Student: Which surface of the target does this minibinder cover? The target is the delta prime subunit of bacterial polymerase III.

Target sequence: MHAFLLLNTDPEEFAKKIEAKIIPFSLQKIEDARDLKKIIKFTFNEKTAIVINDIDKATEEASNAFLKNLEEPNKNIIYILTATNLNNVLPTIVSRCEVIKLESRIQNLESSYQTKEFLGQSLTKKFEMVGKIKERIDAIEFVNNLILTERENNNYKNMENYLYTLKNLKANGNISLQMTNLVVTMGSHG

Starting binder: MEELVRILESRGLEPELIEEYYGMIERLYDAAEESGELDFVYNMFRRHGDRIVELIRKMKADSQ

This is the structural model for those sequences.
């Protein structure tokens, strides 16, 4: 994975964490995607992050043109994309990125607390809780937190089902169906 | 939709529970139809029908 999609997160702090040089790049129009190709033709001798802010506000044409750059391997190039609203990002871009929400460190603690509570609830309550998740990013975060919580507890019974749900959510699968299937399959050894 | 109900009936779910939870099953079917994912929900019921019956029975018990 050489592409990251940061939601409401500072890309400069993330780039420092992965020890990459930053090249900021504006992608609003299809012409910008052509300019990007000119930049990435150069050989980069060190880990370099191309930071594109607000990919959720780029035109569909610009996003589609950018997708070709994302699919092509390039030594030493990493893409760091930012967005406010995941639903406005092309699903094909989302599927090729690791989605990160770094500014939610305190939210991650609250989300971990919520997933511990969820795991202890009755089936009726579990269905009620997942039924309230309306946004794709919230569903992805919830499943990621389930994975983390259960790894911390050495509980791997549901891990395949969580990963399957995560994959389908990232591939733009129906949120309600995926979360319902998740609850249905919990505890099942199939 | 009728196939989902038949699967639950074949797995032994009581007719009164099918009637009581019909709306929930219908909403799931409608969501799958709208998103073009009917095969996914049919596979879920076929693979996990006994589990779904168990879950519906537990939801009824929890509501009493």

Tutor: It covers a mostly helical patch. Nonpolar target residues L123, F127, L177 and V184 lie among polar ones such as T124, Q178 and N181, with N174 in a neighbouring loop. The binder meets this patch mainly with its third helix, helped by its second. All structures and outcomes here come from prediction, and none from a binding measurement.

Student: The first trial is L55I+M59W+D62N in the binder. How does it fare?

Tutor: Predicted affinity is lower. In the starting design, L55 rests against the target's L123, F127 and V184, M59 touches T124 and F127, and D62 hydrogen-bonds to T124. The variant has no reliable pose. It changes shape, bulk and charge together, so no single swap can be blamed, and the start remains the incumbent.

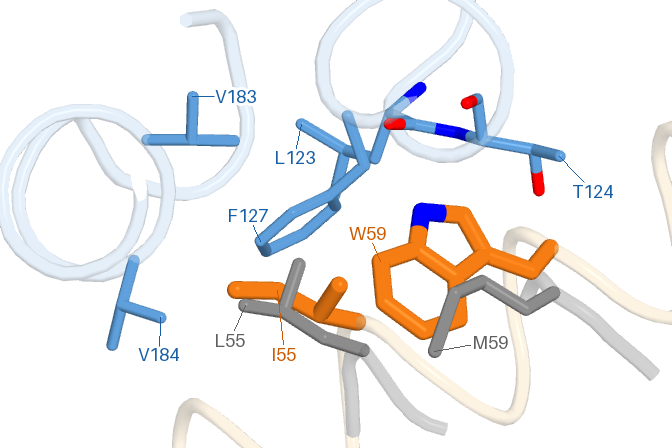
L55I and M59W near target L123, T124, F127 and V184, with old side chains gray, new ones orange and target residues blue. Dashes in these pictures mark polar contacts in a single prediction; some don't hold up in repeat predictions, and the text doesn't count them.

Student: What about R47K?

Tutor: The calculation shows essentially no change. R47, in the binder's third helix, has no consistent contact with the target, and lysine keeps its positive charge. The variant's placement is uncertain, and the swap is not kept.

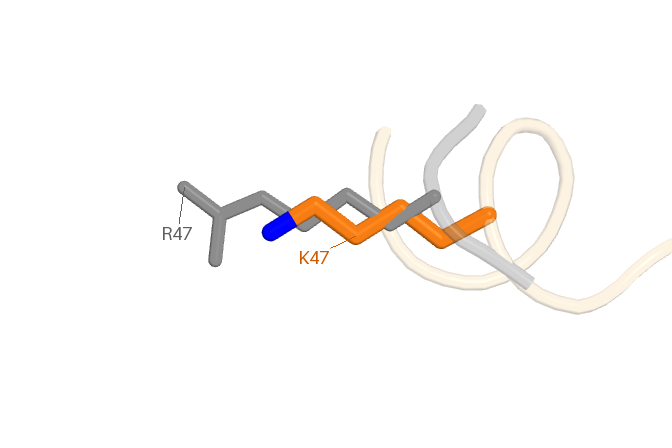
R47K, with no target residue near enough to be drawn.

Student: And R51Y, a turn further along?

Tutor: That is a predicted loss. The binder's R51 lies against target V184 and hydrogen-bonds to the backbone of V184 and M186. The tyrosine variant cannot be placed with confidence, though a broad, rigid ring may fit poorly where a flexible chain lay.

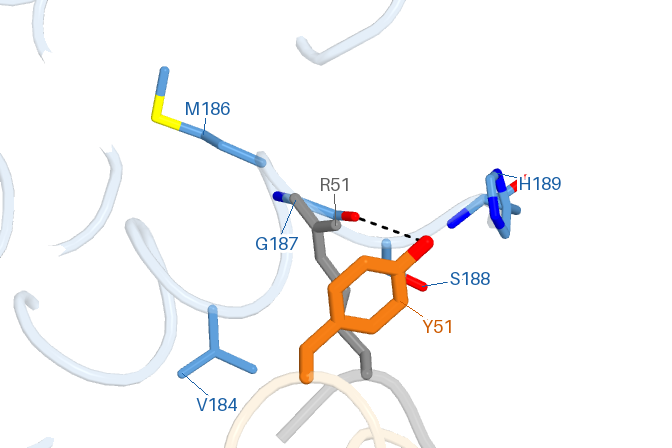
R51Y beside target V184, M186, G187 and S188.

Student: What does M44Q do?

Tutor: It is disfavored by the calculation. The binder's M44 leans on target N181. Glutamine has a similar reach and could in principle hydrogen-bond to asparagine, yet no dependable pose emerges. Perhaps this spot needs nonpolar packing, since an amide is costly to bury unless its partners line up.

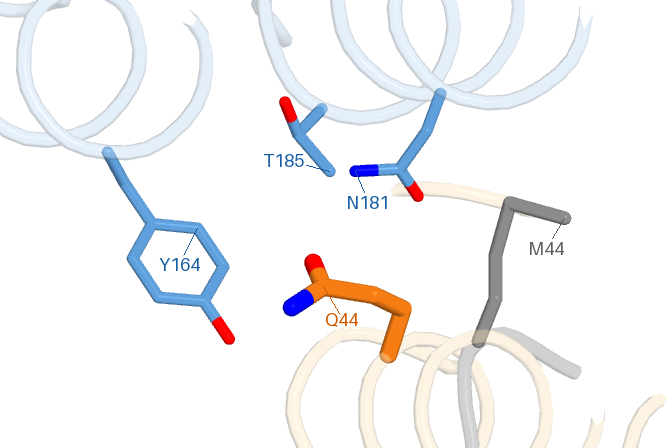
M44Q with target Y164, N181 and T185.

Student: How does L55W turn out?

Tutor: It is predicted to be damaging. The binder's leucine sits among target L123, F127 and V184, and the tryptophan variant has no clear binding arrangement. Both side chains are hydrophobic, so I would infer that this site is particular about shape.

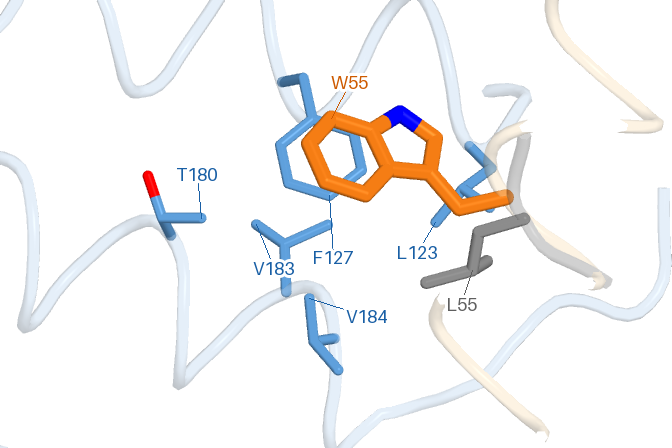
L55W among target L123, F127, T180 and V184.

Student: Next comes A31Y+D39P+K58E. What is the result?

Tutor: Again, a predicted loss. The binder's A31 only grazes target N174, D39 has no stable contact, and K58 lies against L123. The variant's position is unresolved. Proline lacks a backbone amide hydrogen and could disturb the third helix, but its effect cannot be separated from those of the added ring and the reversed charge.

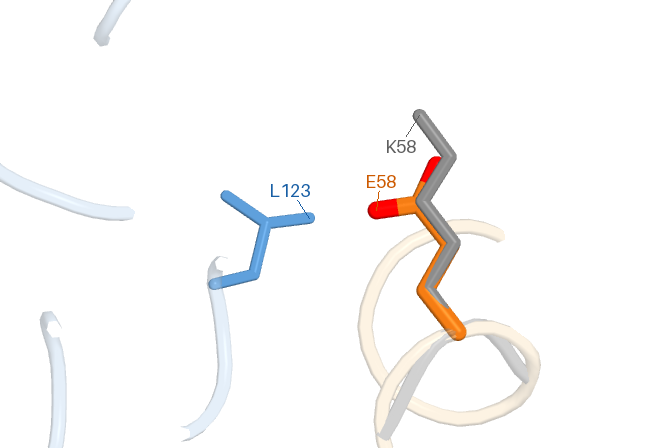
K58E near target L123, with the variant laid onto the earlier design's pose.

Student: And A31S+E37Y+H48W?

Tutor: The calculation disfavors that set. Besides changing the binder's A31, it replaces E37, which hydrogen-bonds to the backbone of target N174 and touches L177, and H48, which covers V184 and T185. Large aromatic rings might crowd either site, but with no trustworthy pose and the swaps combined, the cause stays open.

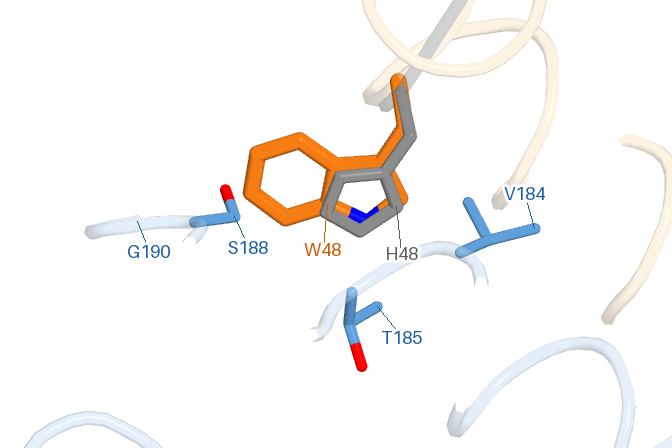
H48W near target V184, T185 and S188, with the variant superposed on the earlier pose.

Student: What happens with M59Y alone?

Tutor: Predicted affinity comes out lower. The binder's M59 meets target T124 and F127. Pairing tyrosine with phenylalanine sounds attractive, but the variant finds no convincing pose. Methionine may adapt to this surface better than a stiff ring, which would also fit the earlier set containing M59W.

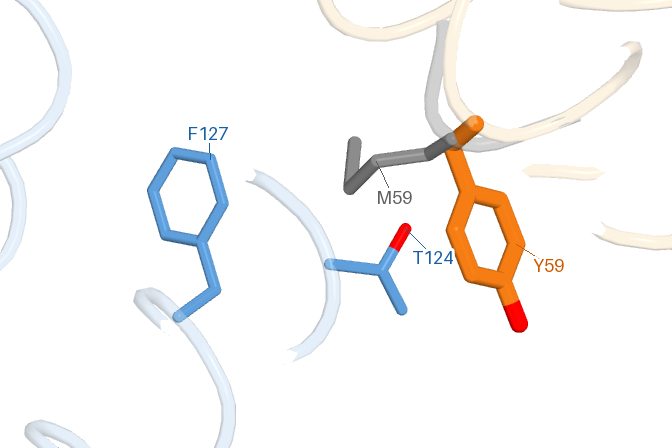
M59Y beside target T124 and F127, with the variant placed on the earlier pose.

Student: How about M44V?

Tutor: This is predicted to be damaging too, and its pose is uncertain. Valine is nonpolar but short and branched, so it may not reach target N181 as the binder's methionine does, and it is less suited to a helix. Together with M44Q, this suggests that both length and nonpolar character matter.

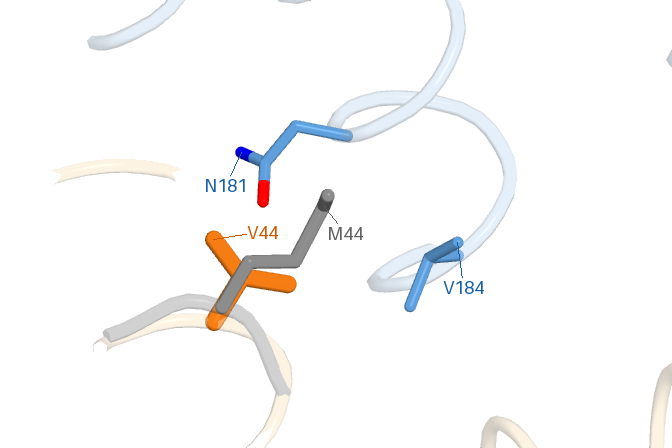
M44V near target N181 and V184, overlaid on the earlier pose.

Student: What does the calculation make of E37R?

Tutor: It gives a predicted loss. Arginine reverses the charge and replaces a hydrogen-bond acceptor with a donor, so it probably cannot reproduce the bond from the binder's E37 to the target's N174 backbone. No firm pose is available to confirm that. The starting design is still the incumbent.

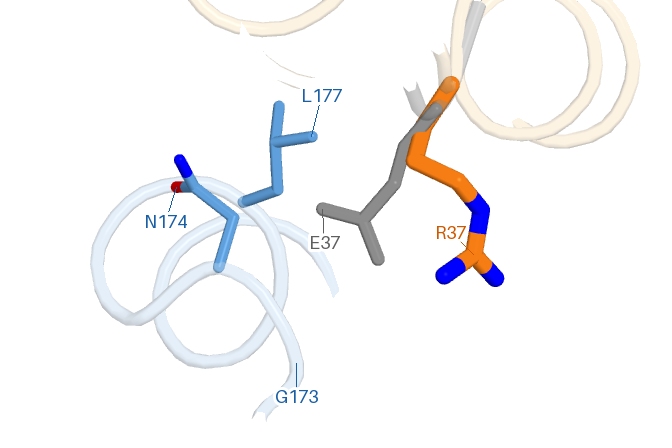
E37R with target G173, N174 and L177.

Student: And A31S by itself?

Tutor: Predicted affinity is much higher. Where alanine in the binder's second helix just brushed target N174, S31 hydrogen-bonds to it, with a backbone bond as well, and the binder's S35 gains a bond to the same residue. A small hydroxyl plausibly suits this polar loop. The swap was also in a losing set, which shows how a combination can hide a useful change. A31S is carried into the new incumbent.

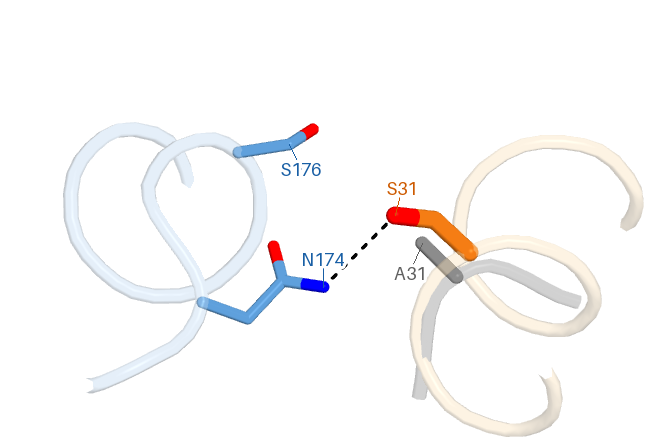
A31S next to target N174 and S176.

Student: On that background, what does S35W+E37T+H48F do?

Tutor: It brings a large predicted loss. In the incumbent, the binder's S35 and E37 both hydrogen-bond to target N174, while H48 rests on V184 and T185. Tryptophan is far bulkier than serine, threonine lacks glutamate's reach and charge, and phenylalanine drops histidine's polarity. Any of these might contribute, and the variant has no credible pose to tell them apart.

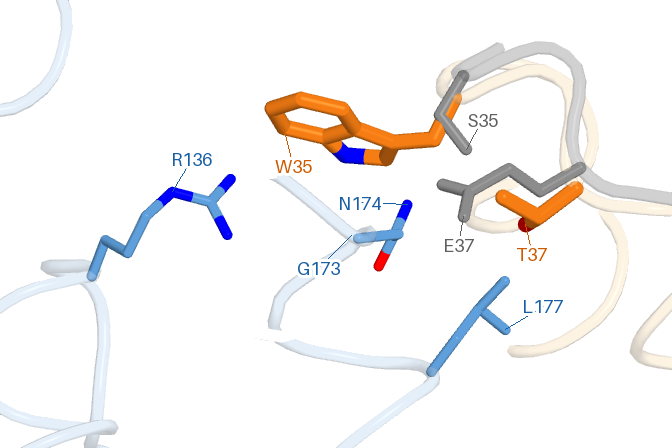
E37T and S35W near target R136, G173, N174 and L177, with the variant set onto the earlier pose.

Student: What about S31A+H48N+D62A?

Tutor: The set is predicted to be tolerated, with little change. The binder's positions 31 and 35 lose their bonds to target N174, N48 keeps V184 but leaves T185, and A62 gives up what had become a faint contact. Meanwhile the binder's E37 gains a hydrogen bond to Q178, M44 reaches L177, and R51 reaches L123. These gains may offset the losses, so S31 does not look indispensable in every background. The incumbent stays, serine included.

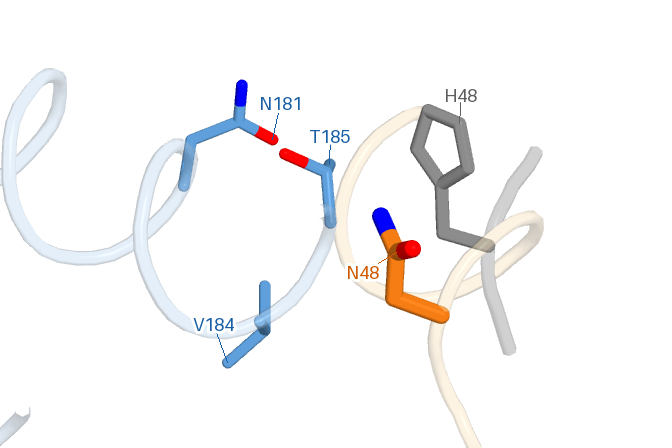
H48N with target N181, V184 and T185.

Student: How does F40V+R51V+K58E fare?

Tutor: It is strongly favored by the calculation. The binder's F40 touched target Y164, L177, Q178 and N181, and the smaller valine keeps only L177 and N181. R51, by now bonded to the backbone of T185, gives way to a valine nestled against L123, V184, G187 and S188. E58 trades lysine's contact with L123 for a hydrogen bond to T124.

Elsewhere, the binder's E37 adds contact with G173 and a bond to Q178, and M44 reaches V184. The binder's L28 leaves T180, and S35's bond and S31's backbone bond to N174 disappear. Smaller side chains may let the third helix settle more snugly, but no swap can take sole credit. All three enter the new incumbent.

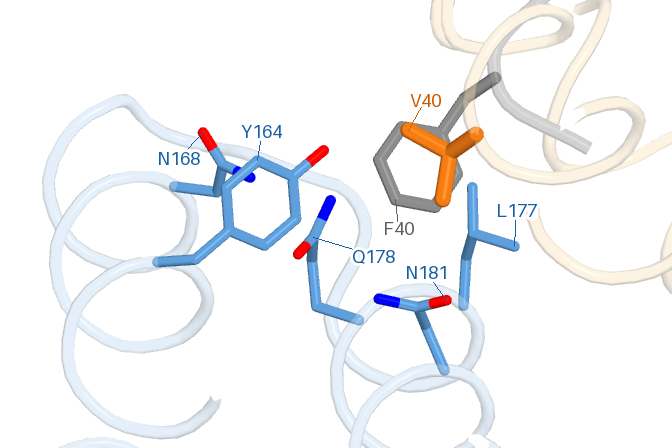
F40V among target Y164, L177, Q178 and N181.

Student: From there, what does E37M do?

Tutor: Predicted affinity is much lower. Methionine still touches target G173 and L177, but loses glutamate's hydrogen bonds to the N174 backbone and Q178. The binder's S31 and S35 recover their lost bonds to N174, apparently without making up the difference. As the side chains are similar in length, the carboxylate is probably what matters.

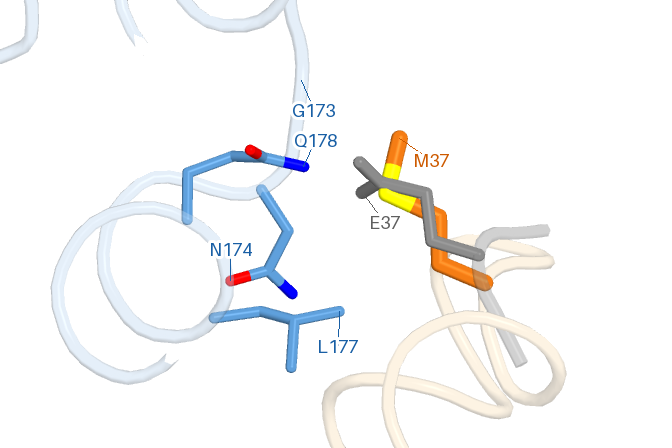
E37M beside target G173, N174, L177 and Q178.

Student: And E37Y on its own?

Tutor: The predicted loss is large here as well. Tyrosine likewise keeps contact with target G173 and L177, but its hydroxyl replaces neither of glutamate's bonds, although the binder's S35 bonds to N174 again. Every replacement tried here fits the idea that this site needs a hydrogen-bond acceptor with glutamate's reach and geometry.

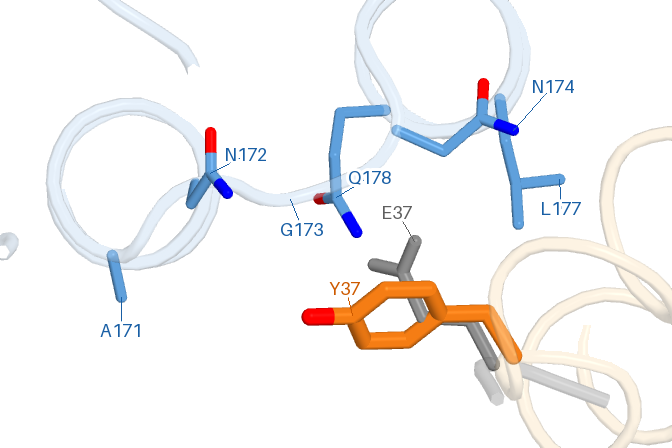
E37Y with target G173, N174, L177 and Q178.

Student: What is the outcome of M24F?

Tutor: It is predicted to be advantageous. In the binder's second helix, both methionine and phenylalanine lie against target F127, and with the swap the binder's L28 regains T180. A ring may offer F127 a broader, firmer surface, although the contacts alone don't establish that. The swap is kept.

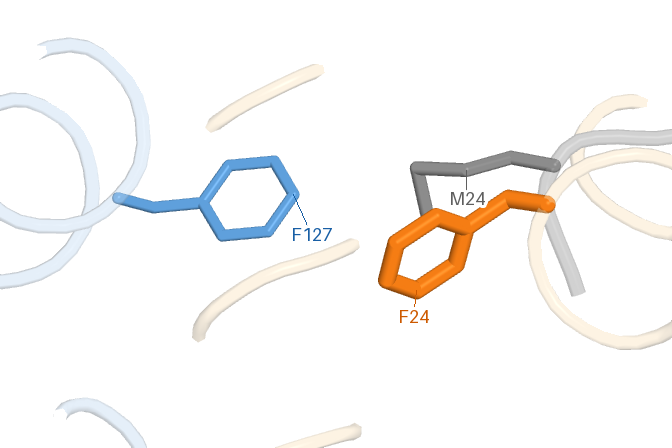
M24F beside target F127.

Student: Which design is best overall?

Tutor: That one, carrying M24F+A31S+F40V+R51V+K58E. Its predicted affinity is much higher than the start's, and its interface is modelled with confidence.

Final binder: MEELVRILESRGLEPELIEEYYGFIERLYDSAEESGELDVVYNMFRRHGDVIVELIREMKADSQ

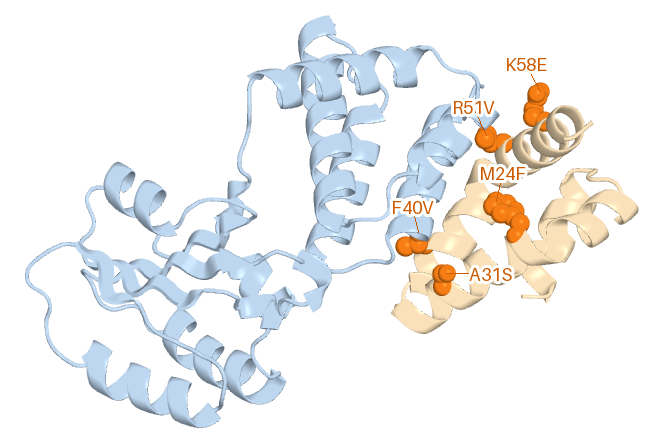
The final complex, with the target pale blue, the binder pale orange and side chains that differ from the start as orange spheres.

Student: So what does this target want from a binder?

Tutor: The predictions favor well-fitted nonpolar packing with a polar anchor at the loop. The clearest preference is for glutamate at binder position 37, hydrogen-bonded to the target's N174 backbone and Q178. Around target F127, they favor the binder's aromatic F24 with aliphatic L55 and flexible M59. The binder's long, nonpolar M44 covers T180, N181 and V184, helped at V184 by I52 and by H48, which also bonds to S188.

Compact valines at binder positions 40 and 51 suit the surfaces around target L177 and V184, though they were favored only as a set with E58. Serine at 31 brought a large predicted gain on the starting design, but neither it nor E58 is among the final model's main contacts.

The predictions argue against replacing E37, against glutamine or valine at 44, and against large rings at 51, 55 or 59. Along the binder's third helix, fit appears to count for more than bulk.